# Shaping a minibinder for ribonuclease HII

The target is ribonuclease HII from an unclassified Campylobacter.

Target sequence: MIGIDEAGRGAFAGPLVLAACKLKININELNDSKKLSAKKRENLYEIIKQNSDYLVVFVDNEYIDLNGIRAAYQKALGEIIEHFEKDELLFDGNTDYGMGIKTLINADEIEPCVMAASILAKVSRDNFMANLDDNLYDYKSHKGYGTKTHIEAIKIHGLSLLHRRSFCAKYSR

Starting binder sequence: MVDLEVLEVENFGFYLAVYVRMKDGKKGVVILAANYDPKKGKYYYKYEYASDSVSEEYTDEEIMEAFEYYMKKLN

The two are predicted to dock like this:
Amino acid sequence: MIGIDEAGRGAFAGPLVLAACKLKININELNDSKKLSAKKRENLYEIIKQNSDYLVVFVDNEYIDLNGIRAAYQKALGEIIEHFEKDELLFDGNTDYGMGIKTLINADEIEPCVMAASILAKVSRDNFMANLDDNLYDYKSHKGYGTKTHIEAIKIHGLSLLHRRSFCAKYSR
Amino acid sequence: MVDLEVLEVENFGFYLAVYVRMKDGKKGVVILAANYDPKKGKYYYKYEYASDSVSEEYTDEEIMEAFEYYMKKLN
Repeated sequence: MIGIDEAGRGAFAGPLVLAACKLKININELNDSKKLSAKKRENLYEIIKQNSDYLVVFVDNEYIDLNGIRAAYQKALGEIIEHFEKDELLFDGNTDYGMGIKTLINADEIEPCVMAASILAKVSRDNFMANLDDNLYDYKSHKGYGTKTHIEAIKIHGLSLLHRRSFCAKYSR
Repeated sequence: MVDLEVLEVENFGFYLAVYVRMKDGKKGVVILAANYDPKKGKYYYKYEYASDSVSEEYTDEEIMEAFEYYMKKLN
């Protein structure tokens, strides 16, 4: 079984990230998702990378603006399907975006490989946002999400090249 | 169980911004991804992100419990 999950769907800035994960070993901490914390997730990230066959796919904000969020999911899922056996895939959520893969709502709470994919997607995206060379929007603090402080920065500085204009242009005025 | 108080929730469609006060009086923000379950005809929400002060003090489960308590109190 190969788990898929995403991070950054609703962010005002930065990429959508999907990850797929096939675990090579049993990682006991993945069986109790309710006890996760930000620190535990970061520790598991390295363990998962060392003990799985995985793929992390970034779809940038420009692609999302030009093509829409549905097409961004289809692009990332297409790359995952090229890498893994399609009938072994399980995608967390309510839709396969027409890609012909299995889905399960709350799959990350049920299947360890989906929880592993969730961790890979989230930590990879958070690291991307934290490592941006930025002094105007403070992406490391909100990871591109539309918090009050991010909206205030948009009102002062306008939209950057990393902003999803279709999501947040109304706040630049 | 919580000393984490929800002050305000803003709905942005794909996510909620949940503004909180912690037990020491400090404030923070939590982002919840909004997902729709067509079989139940209802939205369900999943932890996406919390500001550093919140994520350093509270687990994902504690954050979700505070949110669910707040949402029940609205009805």

Every structure and binding outcome here is a computational prediction, and none has been measured.

## The binder's third strand and adjoining loop

Q: If we make Tyr36→Ser in the binder, do we lose affinity?

A: No, predicted affinity is about the same, and the starting design remains the baseline. Both residues hydrogen-bond to the target's Asn94 through their backbone, which needs no particular side chain. Serine adds a bond to Asn94, perhaps offset by the loss of bonds elsewhere to the target's Arg9 and Lys122.

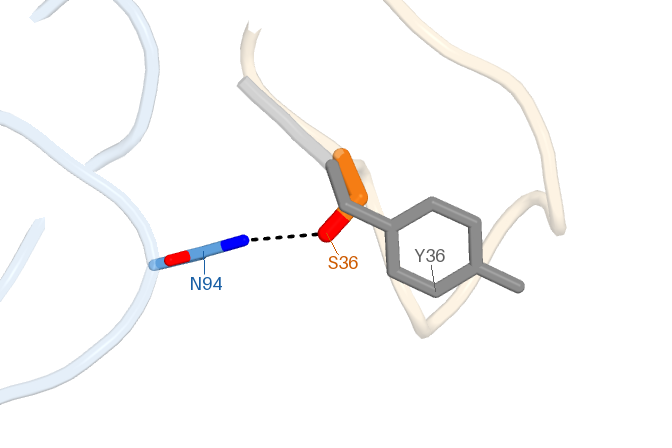
Tyr36→Ser beside Asn94, with the old side chain in gray, the new one in orange and target residues in blue. The close-ups each come from a single predicted structure, whose polar contacts are dashed; the text follows the consensus of the predictions, so the two can differ.

Q: For the Pro38→Ser variant, which way does binding move?

A: Sharply downward: the prediction no longer settles on a reliable complex, so we keep proline. It only grazes the target's Asn94, which does little to explain the result. Its ring restricts the backbone and may hold this loop in shape.

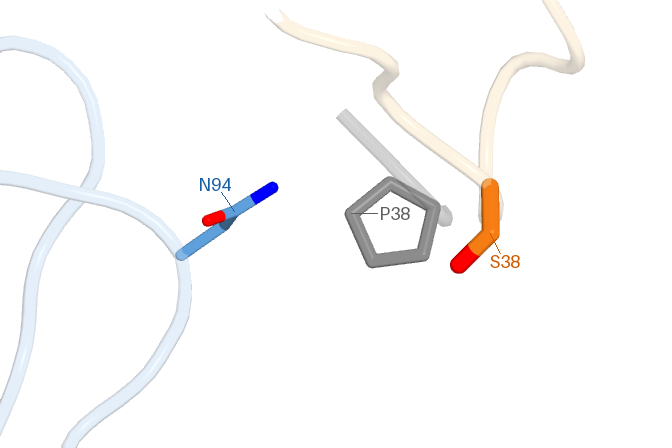
Pro38→Ser near the target's Asn94.

## The fourth strand and its surroundings

Q: Does Glu48→Arg sacrifice binding strength?

A: Yes, predicted strength falls steeply, and the baseline stands. Glu48 hydrogen-bonds to the backbone of the target's Gly8, both bonds to and rests against the target's Tyr145, and reaches the target's Lys122 through its own backbone. With arginine, no dependable binding arrangement emerges. A longer, positive side chain probably cannot fill a site suited to a hydrogen-bond acceptor.

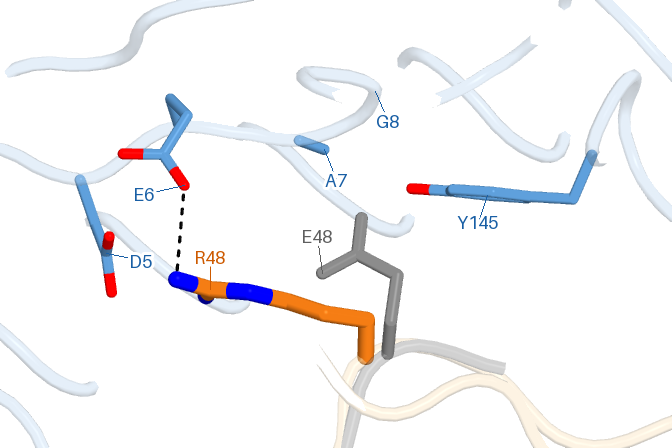
Position 48, site of Glu48→Arg, with the target's Asp5, Glu6, Ala7, Gly8 and Tyr145.

Q: Suppose we introduce Tyr49→His. Is binding predicted to drop?

A: No, it is predicted to rise, and this becomes the baseline. Histidine keeps tyrosine's hydrogen bond to the backbone of the target's Ser141 and its contact with His142 and Lys143. It also bonds to the target's Lys122 and leans on Tyr145 instead of Ser141. The smaller ring, with nitrogens that can donate or accept hydrogen bonds, seems better matched to this polar patch.

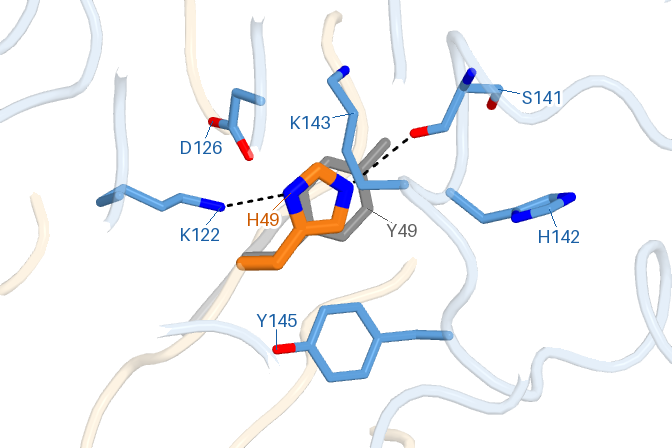
Tyr49→His among the target's Lys122, Asp126, Ser141, His142, Lys143 and Tyr145.

Q: If we make Tyr44→Glu, do we lose affinity?

A: Yes, predicted affinity falls, so tyrosine stays. Its ring lies against the target's Ile105, whereas glutamate finds no lasting partner, and the binder's Ala34 loses its backbone bond to the target's Arg9. A charged group is likely a poor replacement for a ring covering a hydrophobic side chain.

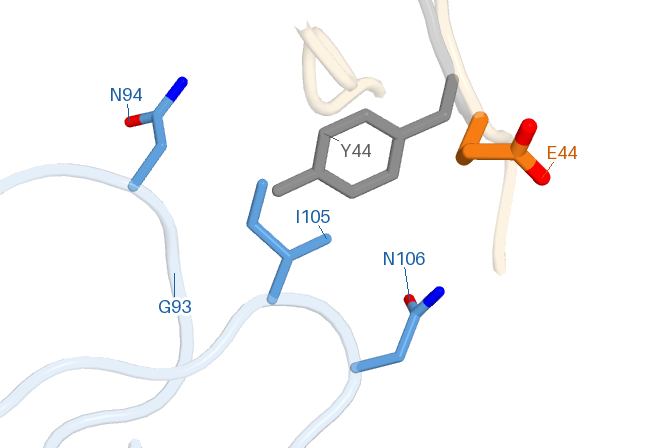
Tyr44→Glu near the target's Gly93, Asn94, Ile105 and Asn106.

Q: For Val29→Leu + Glu48→Phe, which way does binding move?

A: Far downward in the prediction, with no trustworthy placement of the binder, and neither substitution is kept. Val29 had been touching the target's Thr147. Phenylalanine cannot make Glu48's side-chain hydrogen bonds, making it the likelier culprit, though this step cannot separate the two.

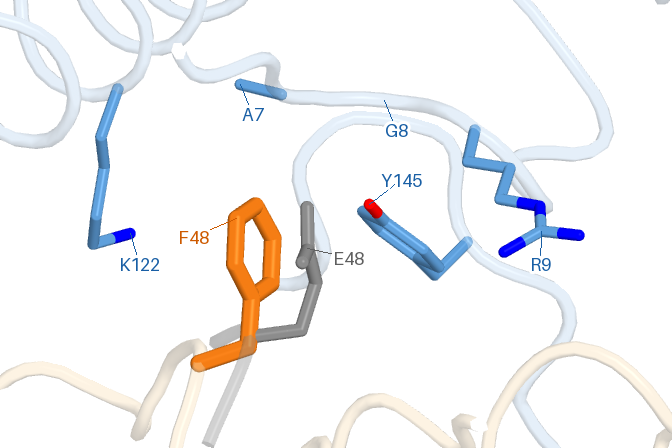
Position 48, site of Glu48→Phe, with the target's Ala7, Gly8, Arg9, Lys122 and Tyr145.

## The helices and the loop at position 12

Q: Does Ser55→Val sacrifice binding strength?

A: Yes, modelled strength declines, and we keep serine. Valine settles against the target's Ala38, which serine only brushes, and the binder's Phe12 gains contact with the target's Gly146. These additions don't explain the decline. Valine branches close to the backbone, which may sit poorly in this helix.

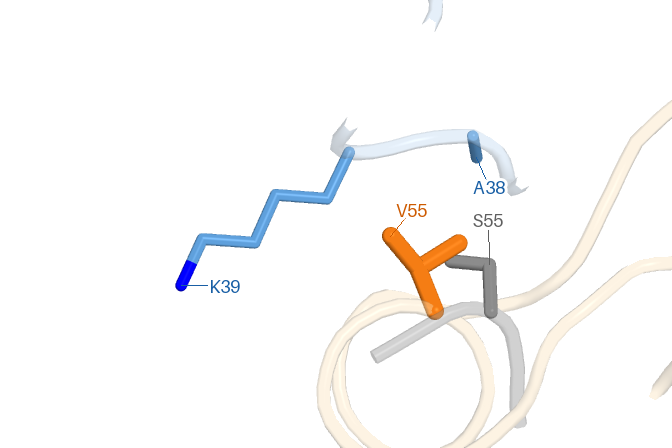
Ser55→Val beside the target's Ala38 and Lys39.

Q: Suppose we introduce Phe12→Lys + Ala17→Val. Is binding predicted to drop?

A: No, it is predicted to improve, and both join the baseline. The binder's Phe12 had nestled against the target's own Phe12 and Ile151; lysine trades that for a hydrogen bond to the target's Tyr171. Valine reaches the target's Thr147, where the smaller alanine had no stable contact. Either the new polar link or the fuller fit could be responsible.

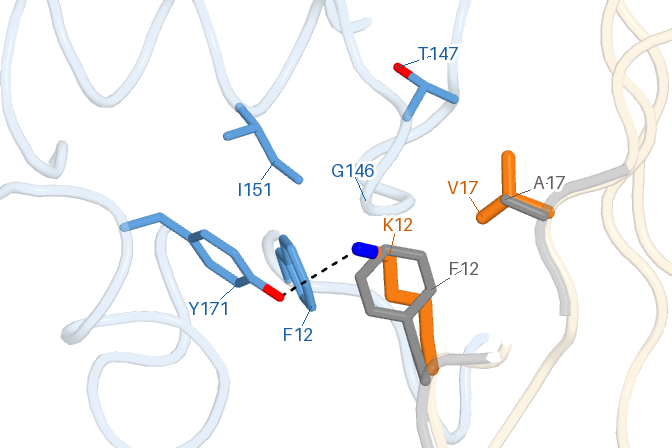
Phe12→Lys + Ala17→Val with the target's Phe12, Gly146, Thr147, Ile151 and Tyr171.

Q: If we make Asp60→Gly, do we lose affinity?

A: Yes, predicted affinity drops heavily, so aspartate stays. Asp60 forms a salt bridge with the target's Arg41 and lies against its Leu36, with a hydrogen bond joining their backbones. Glycine merely skims the target's Lys34, and contacts shift as far away as the binder's Val29 and Lys46. Removing the charge and loosening the backbone probably releases an anchor.

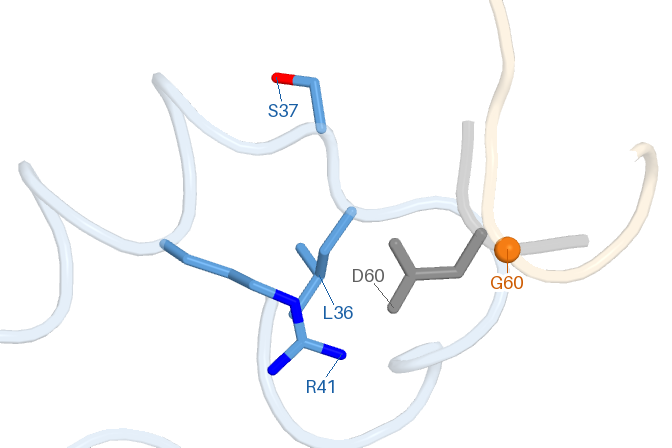
Asp60→Gly beside the target's Leu36, Ser37 and Arg41.

## Around the first and second strands

Q: For Tyr15→Phe + Glu61→Arg, which way does binding move?

A: There is no clear predicted change, and the baseline stands. Without the hydroxyl, position 15 loses its bond to the backbone of the target's Gly146, and the ring lies against the target's Gly10, Phe12 and Gly146, leaving Tyr145. Arginine touches the target's Lys34, as glutamate did. The binder's Glu10 gains a salt bridge to the target's Lys148, while Phe14 and Asp60 lose some contact, so gains and losses may cancel.

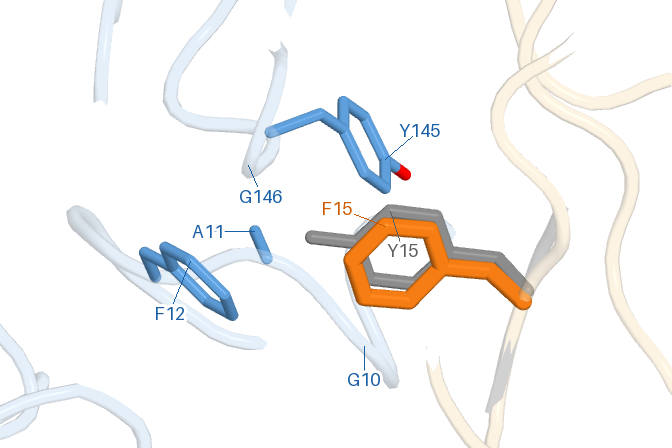
Tyr15→Phe among the target's Gly10, Ala11, Phe12, Tyr145 and Gly146.

Q: Does Glu10→Pro sacrifice binding strength?

A: Yes, the predicted loss is large, with no convincing complex, and we keep glutamate. Glu10 makes only glancing contact with the target's Lys148, so the cause may be structural. Proline lacks a backbone NH and tends to disrupt strands like this one.

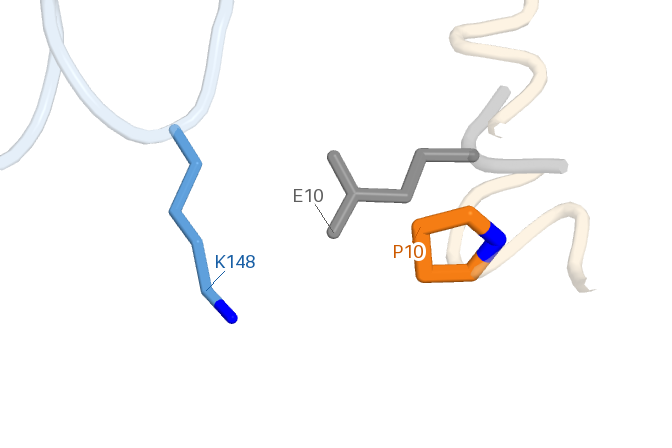
Position 10, site of Glu10→Pro, near the target's Lys148.

Q: Suppose we introduce Glu8→Ala + Glu48→Trp. Is binding predicted to drop?

A: Yes, it is predicted to drop a long way; the binder's placement becomes uncertain, and both are discarded. Alanine cannot make Glu8's salt bridge to the target's Lys148, and tryptophan puts a bulky ring where Glu48 bonded to the target's Gly8 and Tyr145. Either could do the damage.

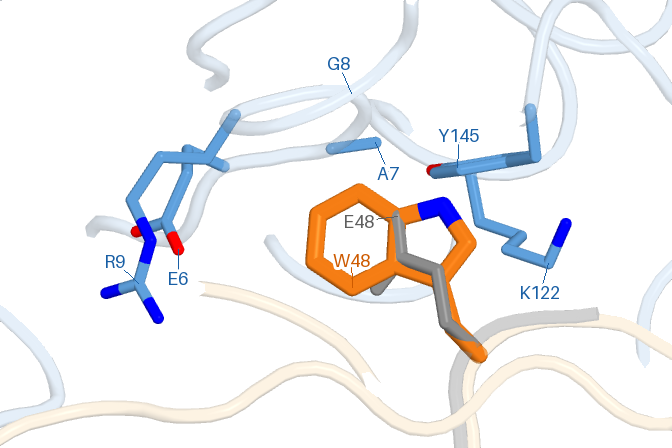
Glu48→Trp, laid onto the earlier design's pose, with the target's Glu6, Ala7, Gly8, Arg9, Lys122 and Tyr145.

Q: If we make Tyr15→Phe alone, do we lose affinity?

A: Yes, predicted affinity falls, and tyrosine stays. The ring touches the target's Gly10, Phe12, Tyr145 and Gly146, but the bond to the Gly146 backbone is gone. The binder's Phe14 and Val29 also lose hold of the target's Arg9 and Thr147, respectively. The hydroxyl seems useful, and Arg61 may have compensated earlier, although its own contact doesn't show how.

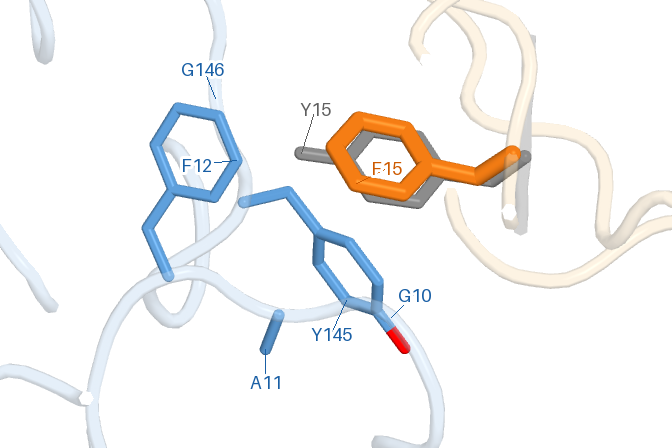
Tyr15→Phe with the target's Gly10, Ala11, Phe12, Tyr145 and Gly146.

## The target's Ser141, Lys148 and Lys34 patches

Q: For Asp24→Asn + Ser51→Glu + Met71→Glu, which way does binding move?

A: Upward: predicted binding improves, and all three enter the baseline. Glu51 hydrogen-bonds to the target's Ser141, apparently spanning a gap too wide for serine, although the binder's Val29 slips off the target's Thr147. Positions 24 and 71 have no consistent target contact before or after. The new bond is the visible explanation, but indirect help from the other two remains possible.

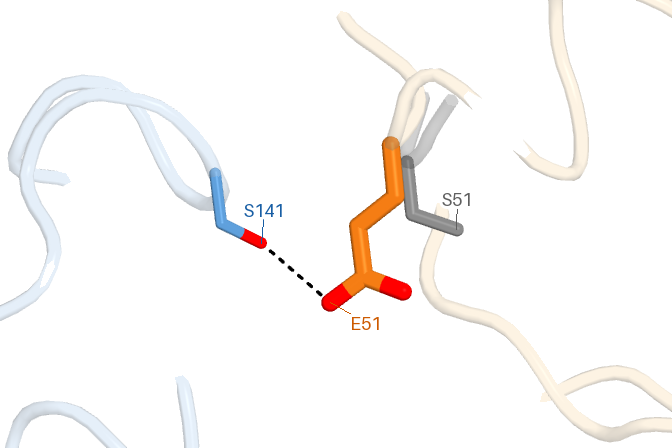
Ser51→Glu beside the target's Ser141.

Q: Does Glu8→Gly + Glu48→Asp sacrifice binding strength?

A: Yes, computed strength falls sharply, and neither is kept. Glycine gives up the salt bridge to the target's Lys148. Aspartate retains bonds to the target's Lys122 and Tyr145 but loses the Gly8 bond and the snug fit against Tyr145. The binder's His49 also lets go of Lys122. Charge alone may be insufficient at position 48 without glutamate's reach, though the change at position 8 may share the blame.

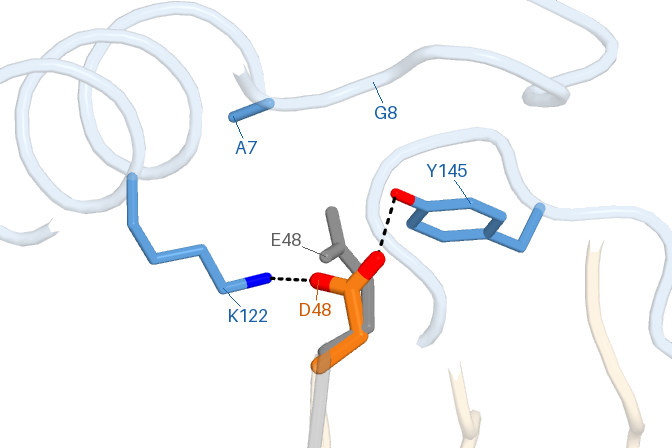
Glu48→Asp with the target's Ala7, Gly8, Lys122 and Tyr145.

Q: Suppose we introduce Tyr36→Phe + Glu61→Pro. Is binding predicted to drop?

A: No, it is predicted to stay roughly level, and the baseline is unchanged. Phenylalanine keeps the backbone bond to the target's Asn94, and proline touches the target's Lys34 as glutamate did. Neither contact appears to require a specific side chain.

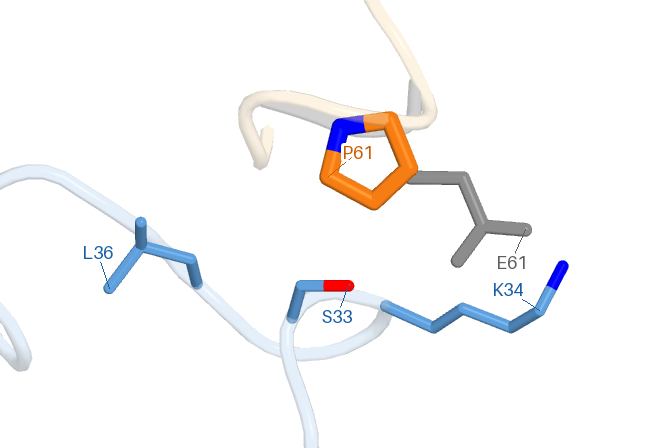
Glu61→Pro near the target's Ser33, Lys34 and Leu36.

Q: If we make Tyr19→His, do we lose affinity?

A: Yes, predicted affinity falls substantially, so we keep tyrosine. Histidine still touches the target's Lys148 but loses the hydrogen bond to its backbone, probably because it is shorter. The binder's Glu8 and Glu10 lose Lys148 too, despite small gains elsewhere. Tyr19 may position this lysine for its neighbors.

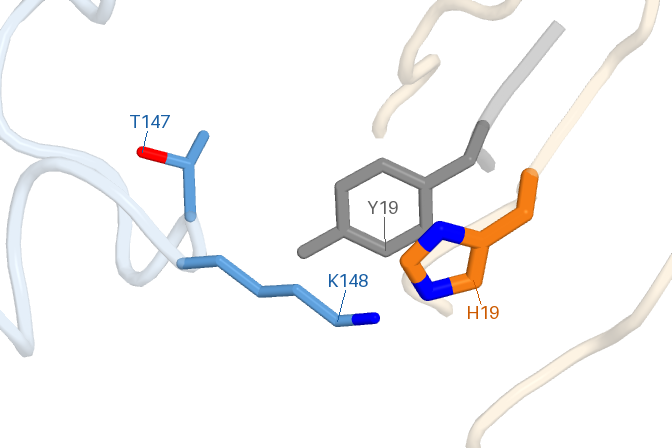
Tyr19→His beside the target's Thr147 and Lys148.

Q: For Asp37→Phe + His49→Asp + Glu51→Thr, which way does binding move?

A: Steeply downward in the prediction, and none is carried forward. Phenylalanine touches the target's Ile105, as aspartate did. Asp49 forms a salt bridge with the target's Lys122, but sits near the like-charged Asp126 and loses histidine's contacts with Ser141, His142 and Lys143. Threonine gives up Glu51's bond to the target's Ser141. Repulsion and lost contacts plausibly outweigh the new charge pairs, though no single substitution can be blamed.

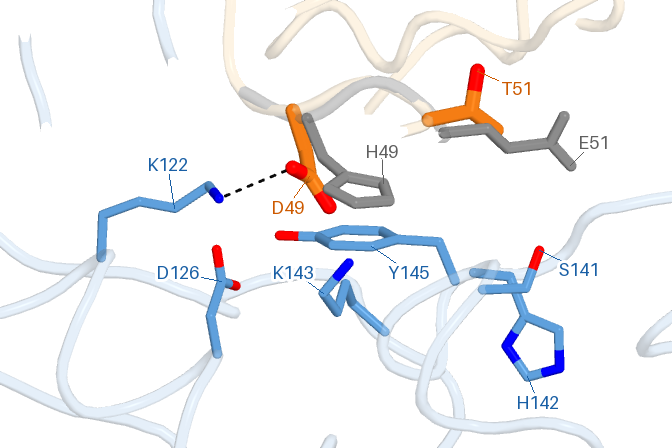
His49→Asp + Glu51→Thr with the target's Lys122, Asp126, Ser141, His142, Lys143 and Tyr145.

## What this target asks of a binder

The best design carries Phe12→Lys + Ala17→Val + Asp24→Asn + Tyr49→His + Ser51→Glu + Met71→Glu. It is predicted to bind far better than the starting design, with a confidently modelled interface.

Final binder sequence: MVDLEVLEVENKGFYLVVYVRMKNGKKGVVILAANYDPKKGKYYYKYEHAEDSVSEEYTDEEIMEAFEYYEKKLN

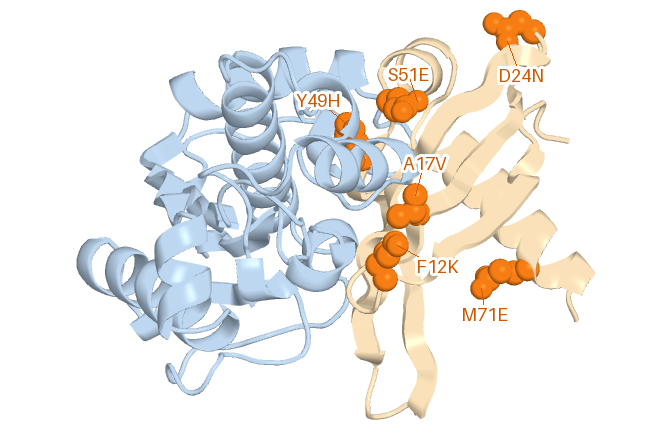
The final complex, with the target in pale blue, the binder in pale orange and side chains that differ from the start as orange spheres.

The predictions favor well-placed polar groups, especially those reaching the target's backbone. On the binder, that means Glu48 for the target's Gly8 and Tyr145, Tyr15 for Gly146, and Tyr19 for Lys148, supported by Glu8's salt bridge. They also favor an acidic Asp60 facing the target's Arg41, a compact polar ring at 49 between Lys122 and Ser141, and Tyr44 covering Ile105. The binder's Lys12, Val17 and Glu51 add contacts with the target's Tyr171, Thr147 and Ser141, respectively, though each was favored only in combination. Binder positions 36 and 61 appear tolerant.

The predictions argue against replacing Glu48, shortening either Tyr15 or Tyr19, or putting an acid at 44 or, less certainly, at 49 near the target's Asp126. They also discourage proline at 10, valine at 55 and serine in place of Pro38, where the original residues hardly meet the target but may preserve the shape that presents everything else.